Side-chain edits in a nanobody designed against a polyketide cyclase/dehydrase

A helical valine, bordered by acidic and polar residues, marked the site on the target, a polyketide cyclase/dehydrase from Cyanobacteriota. All structures and binding effects described here were model predictions, and experiments might show otherwise.

Target sequence: MKFSNTVTTFATPERIWAIWTDVDNWSVWDTEVCDSYLESPFKLNAVGKLTPKTGTTSKFTISQFSPGKSYTFTIQLPFCKLNVYRYLNIHAGSTSFTHEVSFKGALAFLFGWFLGKKFKKVLPRVMENIREIAEAESIRQGYLEKTAD

Starting nanobody: QVQLVESGGGSVQAGGSLRLSCAASGQTSNVNHFGWFRQAPGKEREGVAALNVKYAFPYYADSVKGRFTVSLDNAKNTVYLQMNSLKPEDTALYYCAALTQRNGGYLKDDDYDYWGQGTQVTVSA

Backbone model:
């Protein structure tokens, strides 16, 4: 089972990349994440932890990495790999970004039925949250300057 | 070591507006989220609105969406809650809270580390 969603923004591709790779703050825009972090820098084979809104903490691995362009993280489920592939496309005057979710393995149909339906339903809102963050520069002006050391 | 002081509460008729302020002091650079909570007499304290500081991203309880707006003035270290189209059921003691932990439930009071003493909001029919 595989599905995706694409959002177009006037924000820079570098801004989207910065938001995506700020793993500690995935819960800000991903309504299905309670907590998330990497145990090492964001690169191929980095390992992290993700705690969903409901359920138990899972280990994930950065299984594909093309700096500034795309990455995949993978969660190993029983007889199934959950892959989340995120990539950028740059256009004249705009950027689009895509999240692609896939389930692969012997039990992919089962996990796609129970988990994938919800993920597909919320994915457009999750990505709209990213666009809103990327395009909303004026709100953060004073606080970021005060805390930047 | 974050101190929070709320102000701006008062009495207003239904349909009116109020703006609450929360002055933050101390080690405010450690704050990840500010939250607004409220407690009506005989009820449990509930989350109303929250703001992620790094991304200036707001969260709202369903009961206040479209009516309340949370914001931050970094120059004054002050968090605001603009409350429009007030209803009698918005009557409560309103608290400002700060979360310094890495993550948590934005509208869950269990996760917040520092709390103000509250400011009363009363909305008459």

Numbering was sequential along each chain, without an antibody scheme. Residues belong to the binder unless marked as the target's. Initially, CDR2 covered target V28 and I133, with K54 forming a salt bridge to target D22, while CDR3 reached target D24, S27 and D35. Each trial was compared with the parent sequence, the best design up to that point.

Trial 1. V31->T/Y55->W changed a CDR1 residue without steady contact and a CDR2 tyrosine that packed against target I19, N25, V28 and I133 and hydrogen-bonded to target D22. In the parent sequence, the pair shifted predicted binding very unfavorably. W55 kept the hydrogen bond and reached target R15 and A18, but left target V28 as the pose moved. The larger ring may have fitted poorly, although T31, still out of contact, was not tested separately.

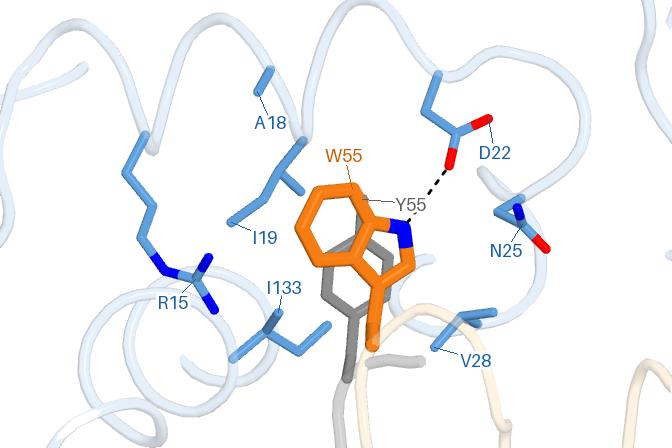
Y55->W, with the old side chain in gray, the new one in orange and target residues, including I19, D22, V28 and I133, in blue. Each close-up shows one of several predicted models, with close polar atoms joined by dashes; some don't hold up in repeat predictions, and the text doesn't count them.

Trial 2. S29->L/Y55->H replaced a CDR1 serine that grazed target Y143, along with the same tyrosine. These edits greatly loosened predicted binding, and no reliable pose emerged. Histidine, shorter and more polar, might have struggled to cover the nonpolar surface while reaching target D22.

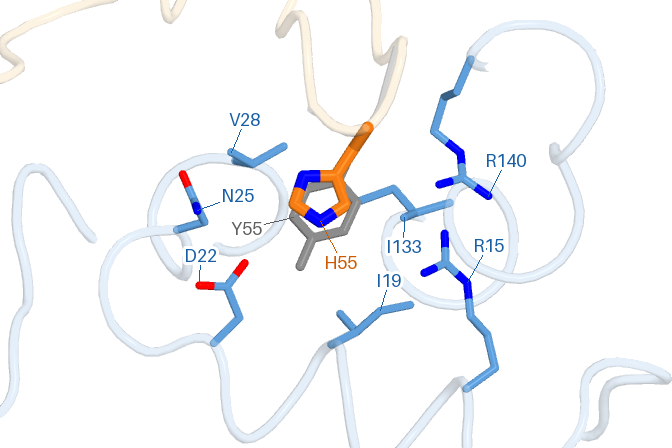
Y55->H, overlaid on the parent's pose near target I19, D22, V28 and I133.

Trial 3. H33->Y altered a CDR1 position with no steady target contact. The variant was predicted to be a better binder than the parent sequence and was carried forward. Y33 lightly touched target S27 and V28, while Y106 lost a hydrogen bond to target S27. The longer ring perhaps filled space at the interface edge, but these contacts did not clearly explain the gain.

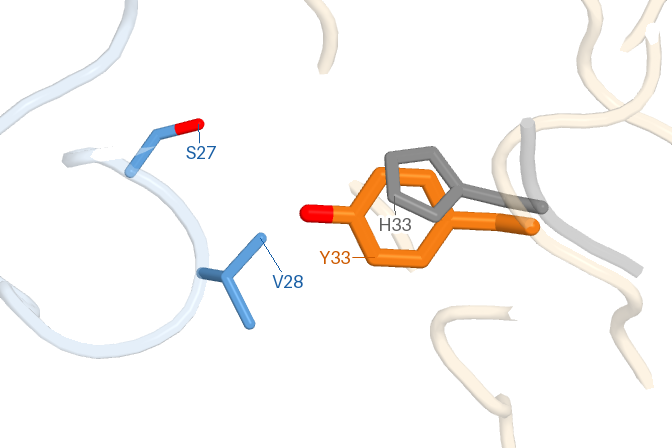
H33->Y beside target S27 and V28.

Trial 4. Y55->M/R102->V replaced the tyrosine at target D22 and a CDR3 arginine that lay against target D24 and Y37 and formed a salt bridge with target D35. The combination was a large loss for predicted binding. The model could not place the binder reliably, plausibly because neither replacement could supply the original polar interaction.

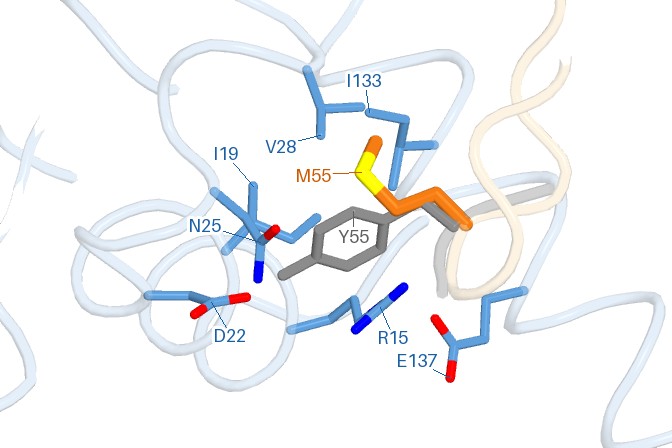
Y55->M, overlaid on the parent's pose near target D22, N25, V28 and I133.

Trial 5. R102->S changed only the arginine paired with target D35. Placed in the parent sequence, it shifted computed binding unfavorably. S102 merely brushed target D35, and the salt bridge and packing were gone. This acidic patch appeared to suit arginine's reach and positive charge.

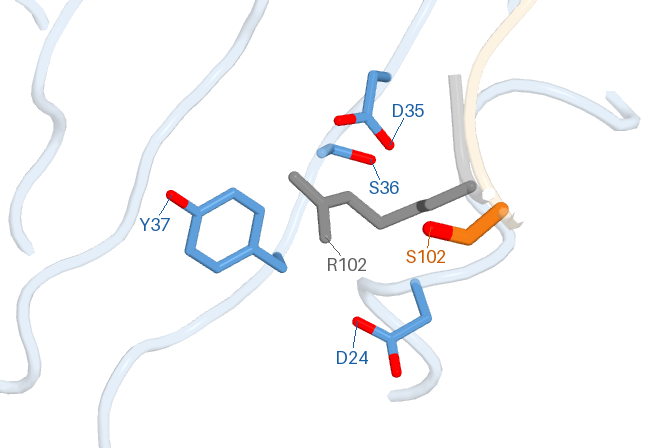
R102->S beside target D24, D35, S36 and Y37.

Trial 6. Y59->W/R102->E replaced that arginine and a CDR2 tyrosine hydrogen-bonded to the backbone of target V28. Together they sharply loosened predicted binding. The pose moved, W59 rested on target T31 without the hydrogen bond, and E102 sat near the like-charged target D24. Repulsion and lost polar contacts probably outweighed the contacts Y106 gained with target S27.

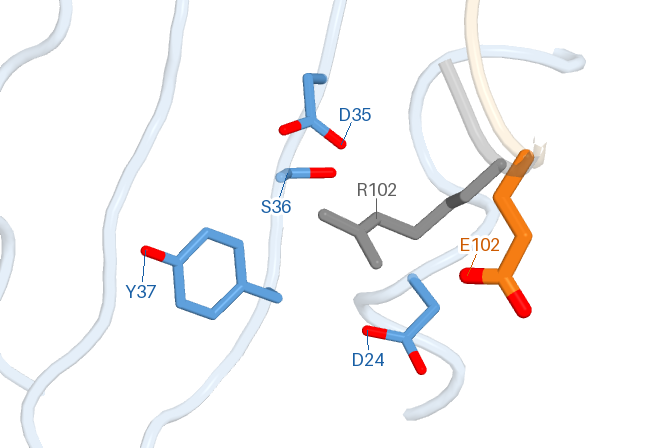
R102->E beside target D24, D35, S36 and Y37.

Trial 7. N52->S shortened a CDR2 residue that packed against target V28. The variant was modelled as a far worse binder than the parent sequence. S52 still touched target V28, yet the pose changed. The contacts left this unexplained, though asparagine may have supported the loop's shape.

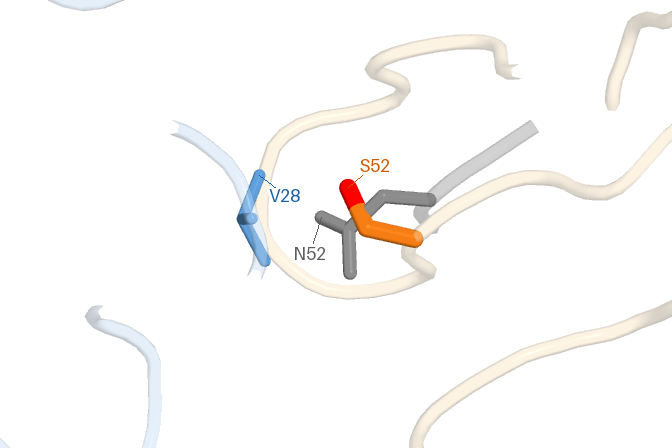
N52->S beside target V28.

Trial 8. Y55->F/G104->N removed the hydroxyl that bonded to target D22 and enlarged a CDR3 glycine that skimmed target C34. The pair was a large loss for computed binding. F55 lost target D22 and I19. N104 hydrogen-bonded to the backbone of target C34, but the pose shifted and R102 lost its salt bridge. Either the missing hydroxyl or a displaced CDR3 could have been responsible.

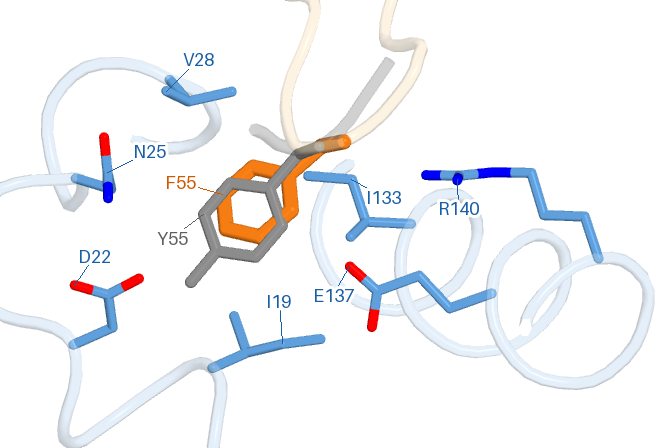
Y55->F among target I19, D22, N25, V28 and I133.

Trial 9. Y33->G/F57->Y changed the tyrosine grazing target S27 and V28 and a CDR2 phenylalanine packed against target V28, N129 and I133. In the parent sequence, these edits shifted predicted binding very unfavorably. Y57 kept its packing and added hydrogen bonds to target N129 and E132, but G33 lost contact and the pose moved. Loss of the ring at 33 or the cost of burying a hydroxyl may have outweighed the new bonds.

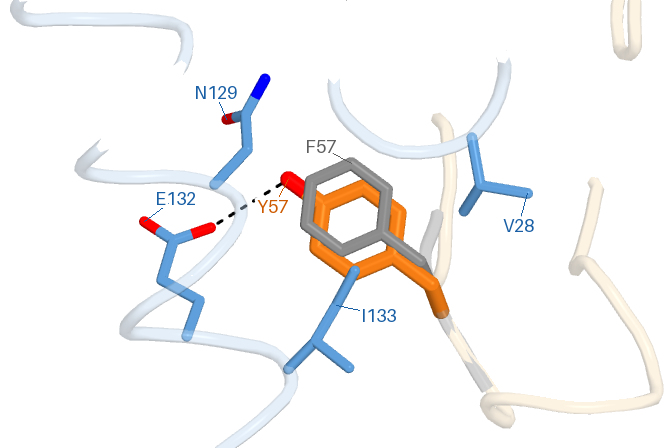
F57->Y among target V28, N129, E132 and I133.

Trial 10. F57->H/Y59->L replaced two aromatics at target V28, one packed against it and the other bonded to its backbone. The edits greatly loosened modelled binding and left no dependable pose. Histidine offered less nonpolar surface and leucine had no hydroxyl, so both may have contributed.

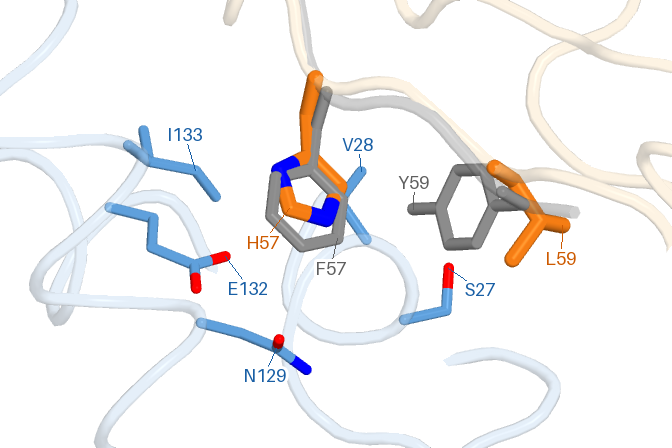
F57->H/Y59->L near target S27, V28, N129 and I133.

Trial 11. G105->L/D111->M changed two CDR3 residues, neither in steady contact with the target. The variant was predicted to bind better and became the parent sequence. L105 packed against target C34 and K53, G104 gained a backbone-to-backbone hydrogen bond with target C34, and N103 stopped packing on target D35. The added nonpolar contact was a likely cause, although M111, which stayed off the target, could have acted indirectly.

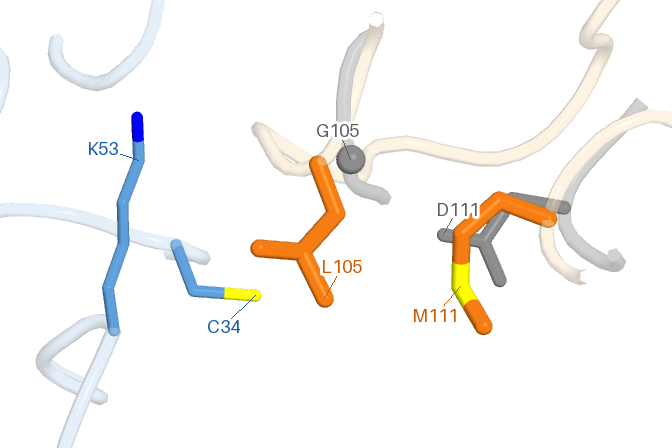
G105->L/D111->M, shown with target C34 and K53.

Trial 12. Y55->D/Y59->L replaced the tyrosines bonded to target D22 and the target V28 backbone. This was a large loss for predicted binding, with no reliable pose. Both hydroxyls were removed, and aspartate would presumably have brought negative charge near target D22 while covering little of target V28 and I133.

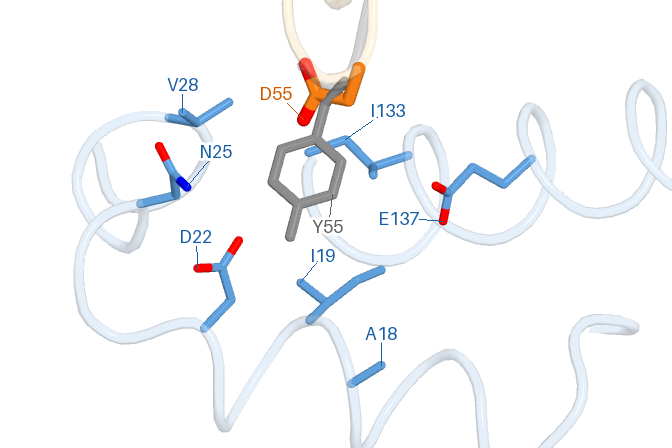
Y55->D, overlaid on the parent's pose near target D22, N25, V28 and I133.

Trial 13. F57->L/L105->I changed the ring on target V28, N129 and I133 and the leucine on target C34 and K53. Introduced into the parent sequence, the pair shifted computed binding very unfavorably, and the binder's placement became uncertain. Both positions remained hydrophobic, suggesting that shape mattered at one or both.

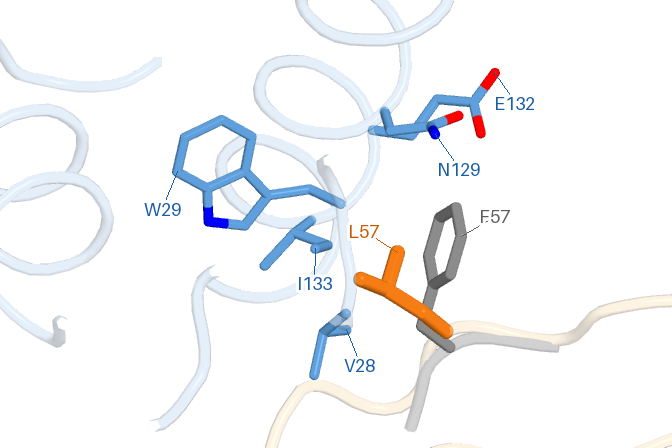
F57->L, overlaid on the parent's pose near target V28, N129 and I133.

Trial 14. N52->K/R102->K replaced the asparagine on target V28 and the arginine on target D24, D35 and Y37. The edits severely loosened predicted binding and gave no trustworthy pose. K52 may have crowded the valine, while K102 kept the charge but lacked arginine's flat guanidinium group. Their effects could not be separated.

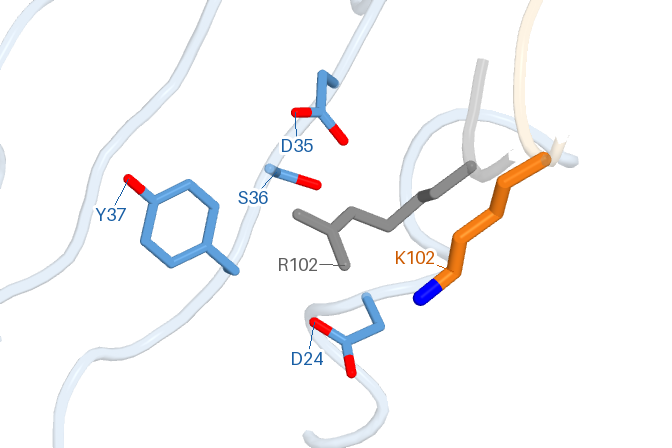
R102->K beside target D24, D35, S36 and Y37.

Trial 15. A56->L/N103->S changed a CDR2 alanine without steady contact and a CDR3 asparagine that by then only grazed target C34. The variant was a better predicted binder than the parent sequence and was kept. L56 brushed target R140, S103 lightly touched target S27 and C34, and Y55 regained packing on target I19. CDR2 may have settled more closely, but neither edit could be credited alone.

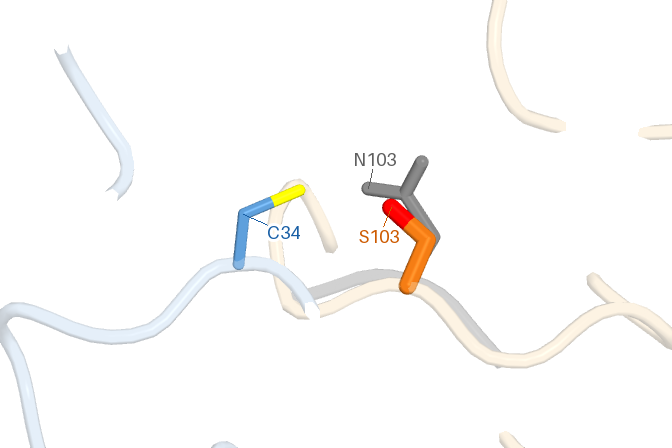
N103->S beside target C34.

The best design overall carried H33->Y/A56->L/N103->S/G105->L/D111->M. It was predicted to bind far better than the starting nanobody, with a confidently modelled interface.

Final nanobody: QVQLVESGGGSVQAGGSLRLSCAASGQTSNVNYFGWFRQAPGKEREGVAALNVKYLFPYYADSVKGRFTVSLDNAKNTVYLQMNSLKPEDTALYYCAALTQRSGLYLKDDMYDYWGQGTQVTVSA

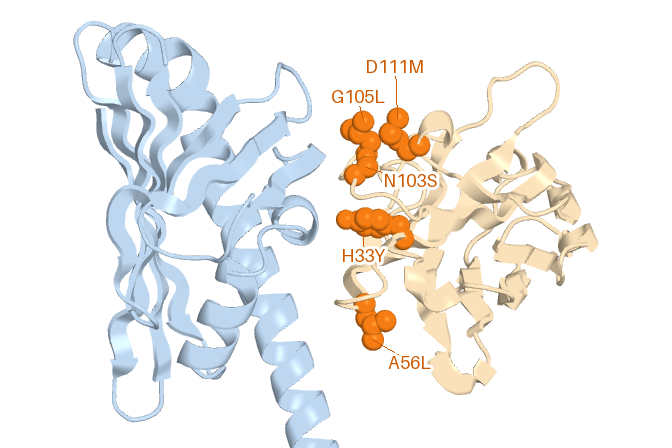
The final complex, with the target in pale blue, the binder in pale orange and side chains differing from the start as orange spheres.

The predictions favored an aromatic CDR2 over target V28 and I133: Y55 for packing and a hydrogen bond to target D22, F57 for nonpolar cover, and Y59 for a hydroxyl directed at the target V28 backbone. Beside them, asparagine was preferred at 52, and K54, never edited, supplied a salt bridge to target D22. In CDR3, the favored arrangement placed arginine at 102 against target D24, D35 and Y37, glycine at 104 for backbone bonding to target C34 and K53, and leucine at 105 against the same pair.

Predicted gains came from positions that had little or no target contact, as with tyrosine at 33. The predictions argued against shortening N52 or R102, placing acidic side chains near the target's aspartates, and exchanging the CDR2 aromatics even for similar residues, although the last two cautions rested on paired edits.